Reshaping a nanobody against a DnaJ C-terminal domain protein

The target is a chaperone DnaJ C-terminal domain-containing protein from Gemmatimonadota.

Target sequence: MMLQVEPDRFFRRDGLDVVCTVPVNLAQALLGSKIKVKTLDGRRVVLRIPPGTKPGQKFRIAGQGIEKNGRRGDQYVEVQVDIPEHLTPEQEAAVKAFAERSGMRY

Starting nanobody sequence: DVQLQASGGGSVQAGGSLRLSCVASQNVFGRGPEGWYRQVPGSQRERVALIIDGDPTYAGSVEGRFTISRDNAKNSIYLQMNNLKPEDSAVYYCRAGPENDYWGQGTQVTVSS

Folding the sequences together gives this model.
Amino acid sequence: MMLQVEPDRFFRRDGLDVVCTVPVNLAQALLGSKIKVKTLDGRRVVLRIPPGTKPGQKFRIAGQGIEKNGRRGDQYVEVQVDIPEHLTPEQEAAVKAFAERSGMRY
Amino acid sequence: DVQLQASGGGSVQAGGSLRLSCVASQNVFGRGPEGWYRQVPGSQRERVALIIDGDPTYAGSVEGRFTISRDNAKNSIYLQMNNLKPEDSAVYYCRAGPENDYWGQGTQVTVSS
């Protein structure tokens, strides 16, 4: 199924919640990192992703969604992990060394 | 450089109506969130109405009375304010964000009893 291209939007609604997608690099996903994300009102929040963060994993920022009838939703940050398309020979050697130490076939 | 120009404020008696306009110098609306905030002196700026993912949402205090709309051909957003109350008195700011986070200069709304 081909994904239809939509206007470039920061947030999608899910009831009172809002969802944004944030790219991280492979090292950030494996090792963990602190990333800056924007909230619905334009404030920056530091989000800690733990070591071993999975592609598509969602992280909750409490209270940063839509407010209605005294209820307030949250913001969810969905992580997208970027895989390098090209490696230098030195980078390739490093990945091979990692894979061999980890028992990963390639 | 992108500029947002807000207009349409003024003085009105309680129960009256005003229509605010915000015109952008470039095509910056449609990505969301964009909309209106208001501020009373001495308070933090508060969310009034936003368009998020193509759908409007409103603060509870204005729901049913205010309507936000967007006209992409005119690079504009609007806030129709009906049944105005003295507590609606504030400076109203339009916004296109959050990526670049553009703000208008504000337009004063004063509602008297």

Every binding outcome here is computed from a predicted structure, and neither is measured.

What does R31F/P33G/P98K do to the starting nanobody?

Result: It is predicted to bind better and becomes the running best. In the binder's CDR3 loop, K98 gives up proline's packing on target F10 and F11 but forms a salt bridge with target D8, keeping the backbone hydrogen bond to target K38. In CDR1, F31 still rests on D8 and adds backbone hydrogen bonds with F10 and F11, while G33 largely withdraws from target F11 and L40. The new polar bonds may outweigh the lost packing, though no single substitution can take the credit.

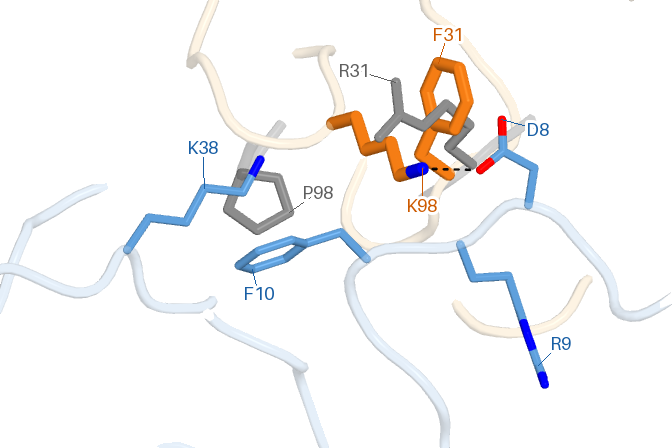
P98K and R31F near target D8, R9, F10 and K38, with the old binder laid onto the new pose, old side chains gray, new ones orange and target residues blue. Throughout, dashed lines are the polar contacts of just the one model drawn; the text goes by what most predictions agree on, which may be fewer bonds.

How does D55S/K98F compare with that running best?

Result: This step is computed to be strongly unfavorable. Binder F98 lies against target R9 and F10, but its neutral ring cannot replace lysine's salt bridge to target D8, and the backbone bond to target K38 goes too. Binder D53 also loses its salt bridge to R9. Position 55, in CDR2, only grazes target R13 before and after, so losing the lysine seems the likelier cause.

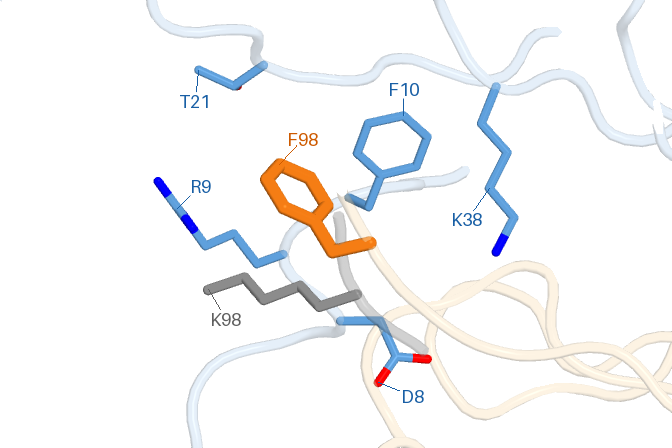
K98F beside target D8, R9, F10 and K38.

What happens with G32S/N100Q?

Result: The pair is computed to be favorable and is carried into the running best. In CDR1, glycine hardly reaches target F11, whereas serine sits against target R9 and F11 and hydrogen bonds to the F11 backbone, a partner that binder F31 gives up. Binder D55 also gains a salt bridge to target R13. CDR3 position 100 stays at the fringe, making serine the more plausible contributor, although it is not tested alone.

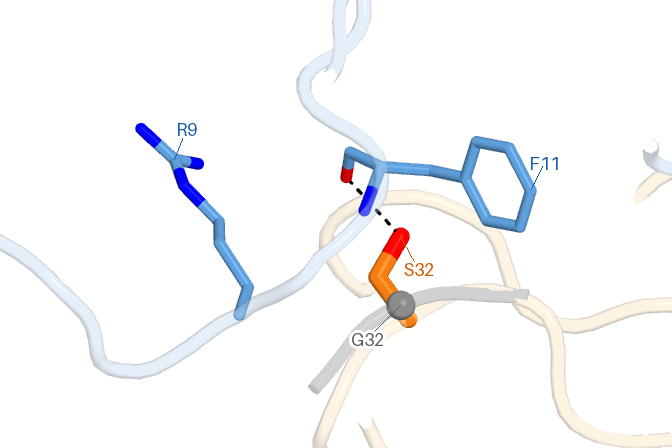
G32S with target R9 and F11.

What if the binder takes on F31Y/I52F/D53E?

Result: It is predicted to bind much worse. In CDR2, F52 keeps isoleucine's contacts with target L40 and I66 and adds target F11 and R13. However, E53 loses aspartate's salt bridge to target R9 and its bond to the R13 backbone. Binder Y31 leaves target D8, and binder K98 loses its salt bridge there. Glutamate preserves the charge, so its extra length or its bulkier neighbor may spoil the geometry.

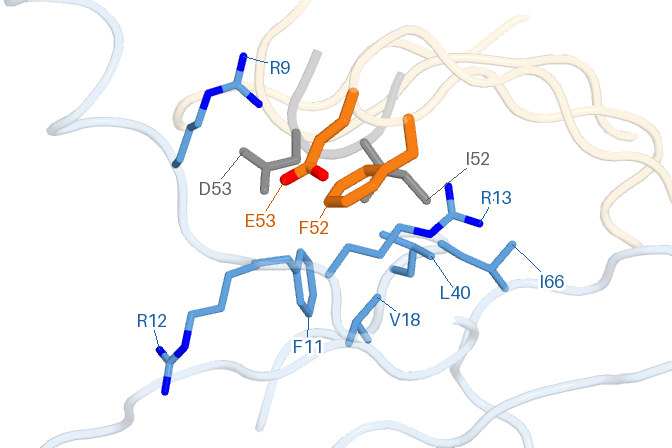
I52F and D53E among target R9, F11, R13, L40 and I66.

How does G33Y/T57V fare?

Result: The computed effect is very unfavorable. Tyrosine reaches target F10, F11 and K38 from a CDR1 position where glycine makes little contact. Next door, though, binder F31 loses its hold on target D8 and the F10 backbone, and binder S32 stops packing on F11. In CDR2, valine meets target I66 just as threonine does. The large ring may win its contacts by displacing the rest of its loop.

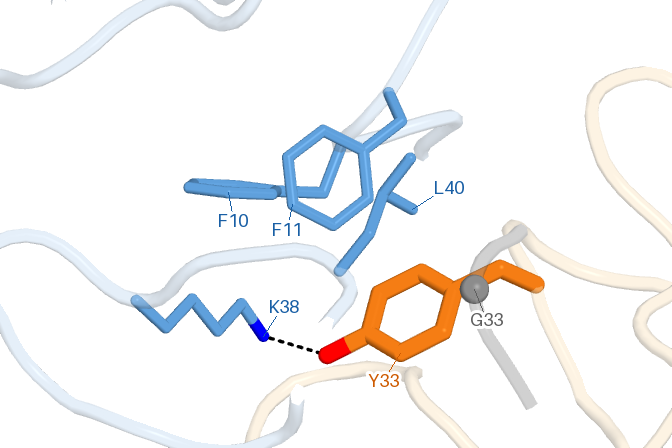
G33Y with target F10, F11, K38 and L40.

What comes of F31G/D53L/Y58W?

Result: This variant is predicted to bind far worse, and it cannot be placed reliably on the target. Glycine removes the binder ring that rests on target D8, and leucine cannot reproduce aspartate's polar bonds to target R9 and R13. Either loss could matter. Binder Y58, in CDR2, only brushes target E67, so its contacts say little about the tryptophan.

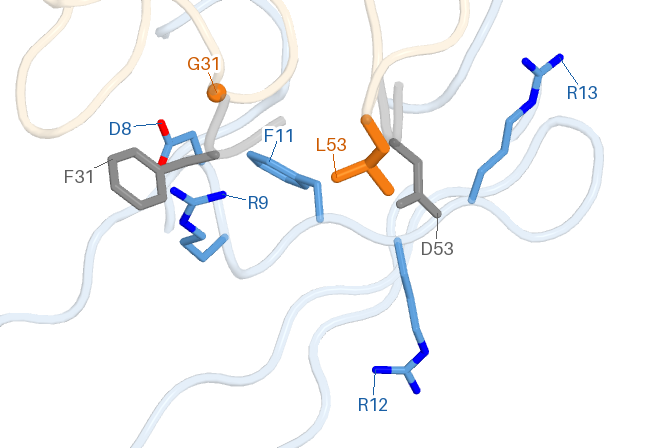
D53L and F31G near target D8, R9 and R13.

Where does I52T/D53G/G97D lead?

Result: It is computed to be highly unfavorable, with no dependable binding pose. In CDR2, threonine offers target L40 and I66 less hydrophobic surface than isoleucine, and glycine deletes the carboxylate that pairs with target R9. These are plausible costs, while the effect of adding an acid at CDR3 position 97, previously close to target K38, is unclear.

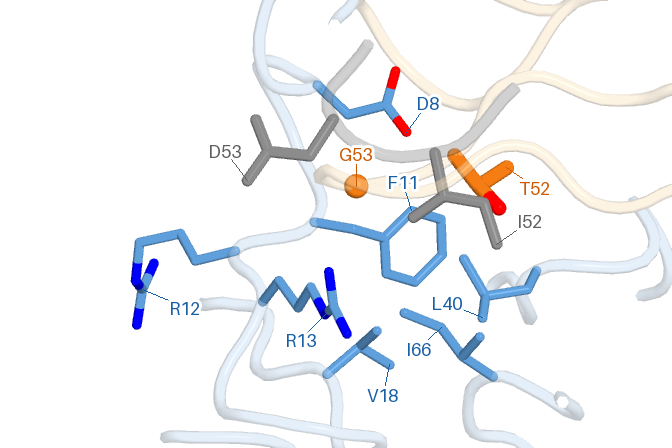
D53G and I52T near target R12, R13, L40 and I66.

What is the effect of F31E/E99D?

Result: Predicted binding is much worse. Both binder positions keep their backbone hydrogen bonds, 31 to target F10 and 99 to target R44, but they lose their packing on target D8 and F10, respectively. Glutamate at 31 may be repelled by the acidic D8, and aspartate in CDR3 may be too short to reach F10. Backbone bonds alone appear insufficient here.

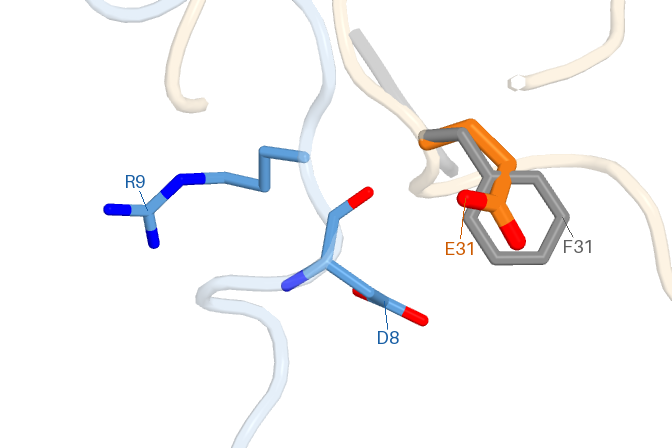
F31E next to target D8 and R9.

How does the binder respond to T57W/R95S?

Result: The step is computed to be markedly unfavorable. Binder W57 retains the contact with target I66 and adds packing and a hydrogen bond at target E67. At the base of CDR3, serine makes no lasting contact, whereas arginine bonds to the backbone of target T39 and lies against target G42. Framework residues Y37 and R47 also lose packing on target L40 and D41, respectively. Loosening this patch may cost more than tryptophan adds.

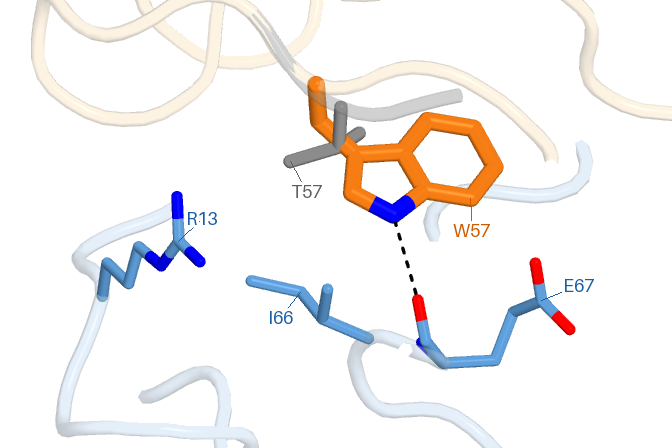
T57W with target R13, I66 and E67.

What about G30M/G33A/D55N?

Result: The design is predicted to bind far worse. In CDR1, M30 stays peripheral and A33 gains packing on target F11. In CDR2, neutral asparagine gives up aspartate's salt bridge to target R13, and elsewhere binder Y37 stops packing on target L40. The lost charge pair is a reasonable suspect, though replacing two glycines could also restrict the shape of CDR1.

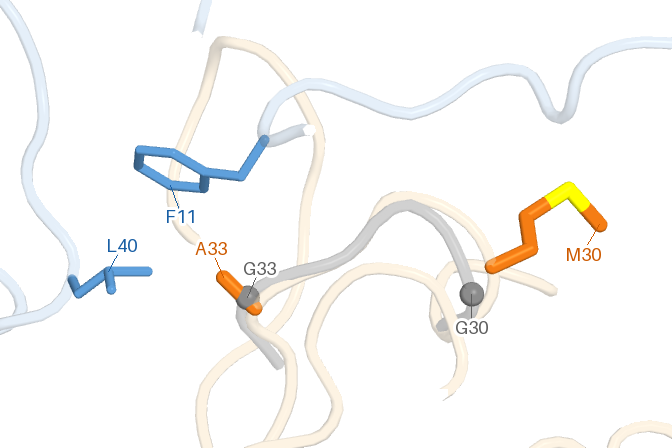
G33A and G30M shown with target F11 and L40.

What does I52G/D55N do?

Result: It is computed to be strongly unfavorable, leaving the binder's placement uncertain. Glycine strips away the CDR2 side chain that covers target L40 and I66, while asparagine again removes the charge facing target R13. Losing a hydrophobic anchor and a salt bridge together probably leaves this loop with too little grip.

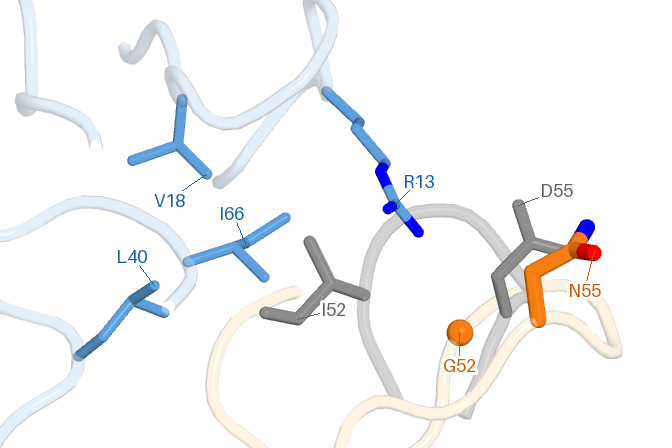
I52G and D55N laid onto the earlier pose, near target R13, V18, L40 and I66.

And I52Q/D55E, at the same positions?

Result: This pair is also predicted to bind much worse, without a trustworthy pose. Glutamine puts a polar amide where binder I52 meets the nonpolar target L40 and I66, a likely mismatch. Glutamate keeps the negative charge available for target R13, but whether its extra length is tolerated cannot be separated from the change at 52.

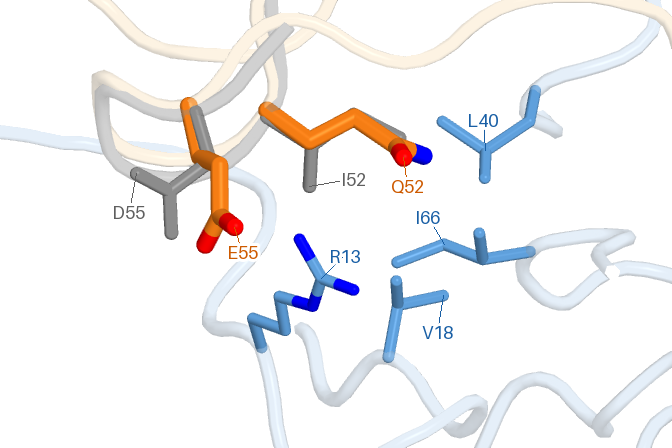
I52Q and D55E overlaid on the earlier pose, with target R13, V18, L40 and I66.

How does S32Y/D101V turn out?

Result: The outcome is computed to be very unfavorable, and no clear binding arrangement emerges. Binder S32 fits against target R9 and F11, where tyrosine may be too bulky. In CDR3, valine removes the acid that forms a salt bridge with target K38. Either substitution could be responsible.

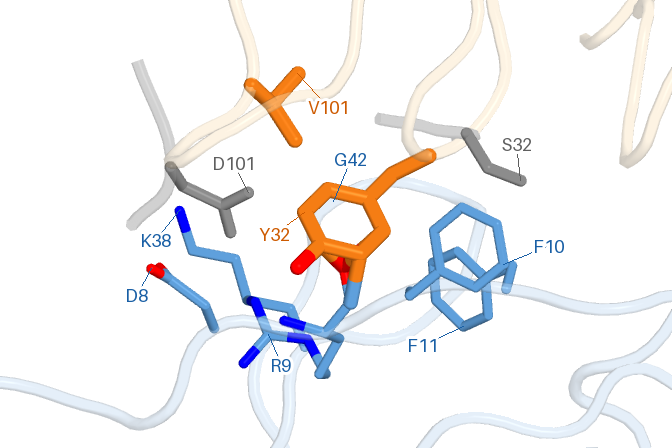
S32Y and D101V with target R9, F11 and K38.

What follows from I52M/K98W?

Result: The variant is predicted to bind far worse, and its position on the target is unresolved. Like phenylalanine earlier, tryptophan at binder position 98 has no positive charge for target D8, which may explain both outcomes. Methionine keeps position 52 hydrophobic, but its flexible chain might fit target L40 and I66 less well than branched isoleucine.

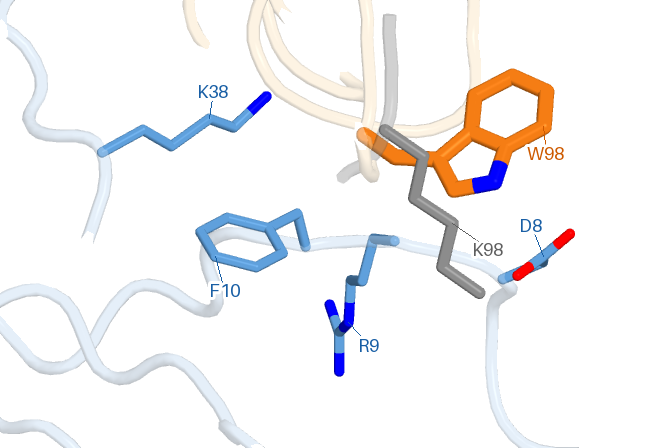
K98W laid onto the earlier pose, beside target D8, R9, F10 and K38.

How does D53F/R95K/E99M compare?

Result: It is computed to be highly unfavorable, with a pose too uncertain to interpret. Phenylalanine removes the binder's acid facing target R9. Lysine keeps the charge at 95 but may miss arginine's bond to the target T39 backbone, and methionine replaces the glutamate resting on target F10. Their separate costs are unknown.

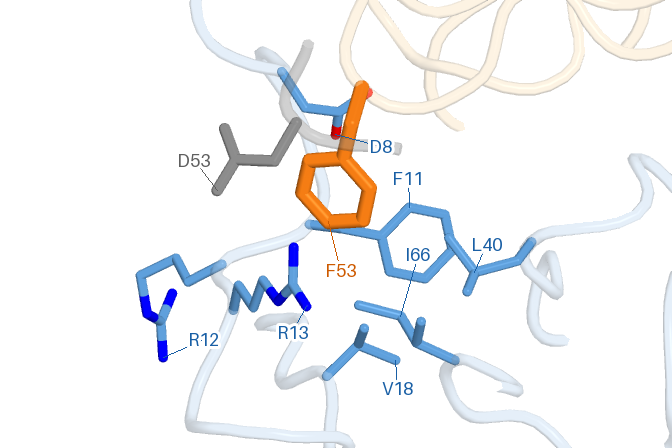
D53F among target F11, R12, R13 and I66.

What changes with G97Q/E99D?

Result: Binding is predicted to be much worse. Binder Q97 packs against target K38, which glycine only skims, but D99 loses both the contact with target F10 and the backbone bond to target R44. The salt bridges from binder K98 to target D8 and from binder D55 to target R13 also disappear. This suggests a wider shift that new bonds from binder R45, R47 and R95 do not offset.

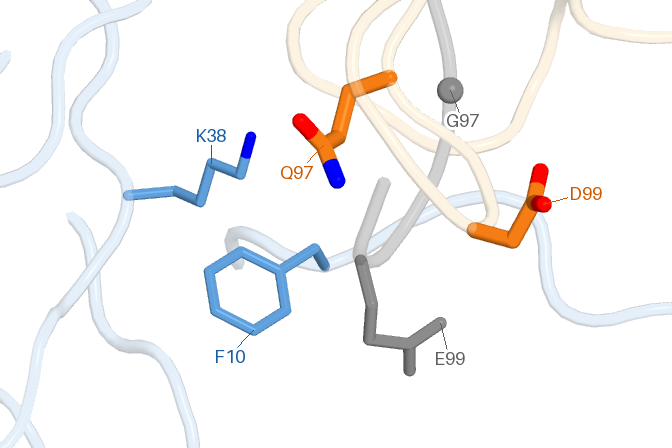
G97Q and E99D with target F10 and K38.

The best design overall comes from the third step and carries R31F/G32S/P33G/P98K/N100Q. It is predicted to bind far better than the starting nanobody, and its interface is modelled with confidence.

Final sequence: DVQLQASGGGSVQAGGSLRLSCVASQNVFGFSGEGWYRQVPGSQRERVALIIDGDPTYAGSVEGRFTISRDNAKNSIYLQMNNLKPEDSAVYYCRAGKEQDYWGQGTQVTVSS

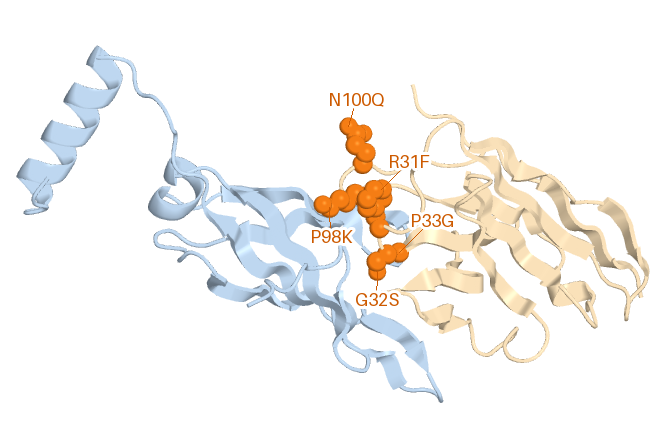
The final complex, with the target pale blue, the binder pale orange and side chains that differ from the start as orange spheres.

The predictions favor a binder that meets this target's scattered charges with opposite ones: lysine at 98 for target D8, and aspartates at 53, 55 and 101 for target R9, R13 and K38. Along the target loop from D8 to F11, they favor phenylalanine at 31, a small hydrogen-bonding serine at 32, glycine at 33 and a glutamate at 99 long enough to reach F10. Target L40 and I66 suit a branched hydrophobic side chain at binder position 52, supported by binder L50 and T57. Binder Y37, R47, R95 and W103 cover the target stretch from T39 to G42, with R47 pairing with target D41.

The same predictions argue against aromatic replacements at 98, bulky side chains at 32 or 33, small or polar ones at 52, and removing or resizing the interface acids. Because substitutions always come in groups, these preferences are inferences. Across them, a new contact tends not to pay when existing salt bridges and packing are lost along with it.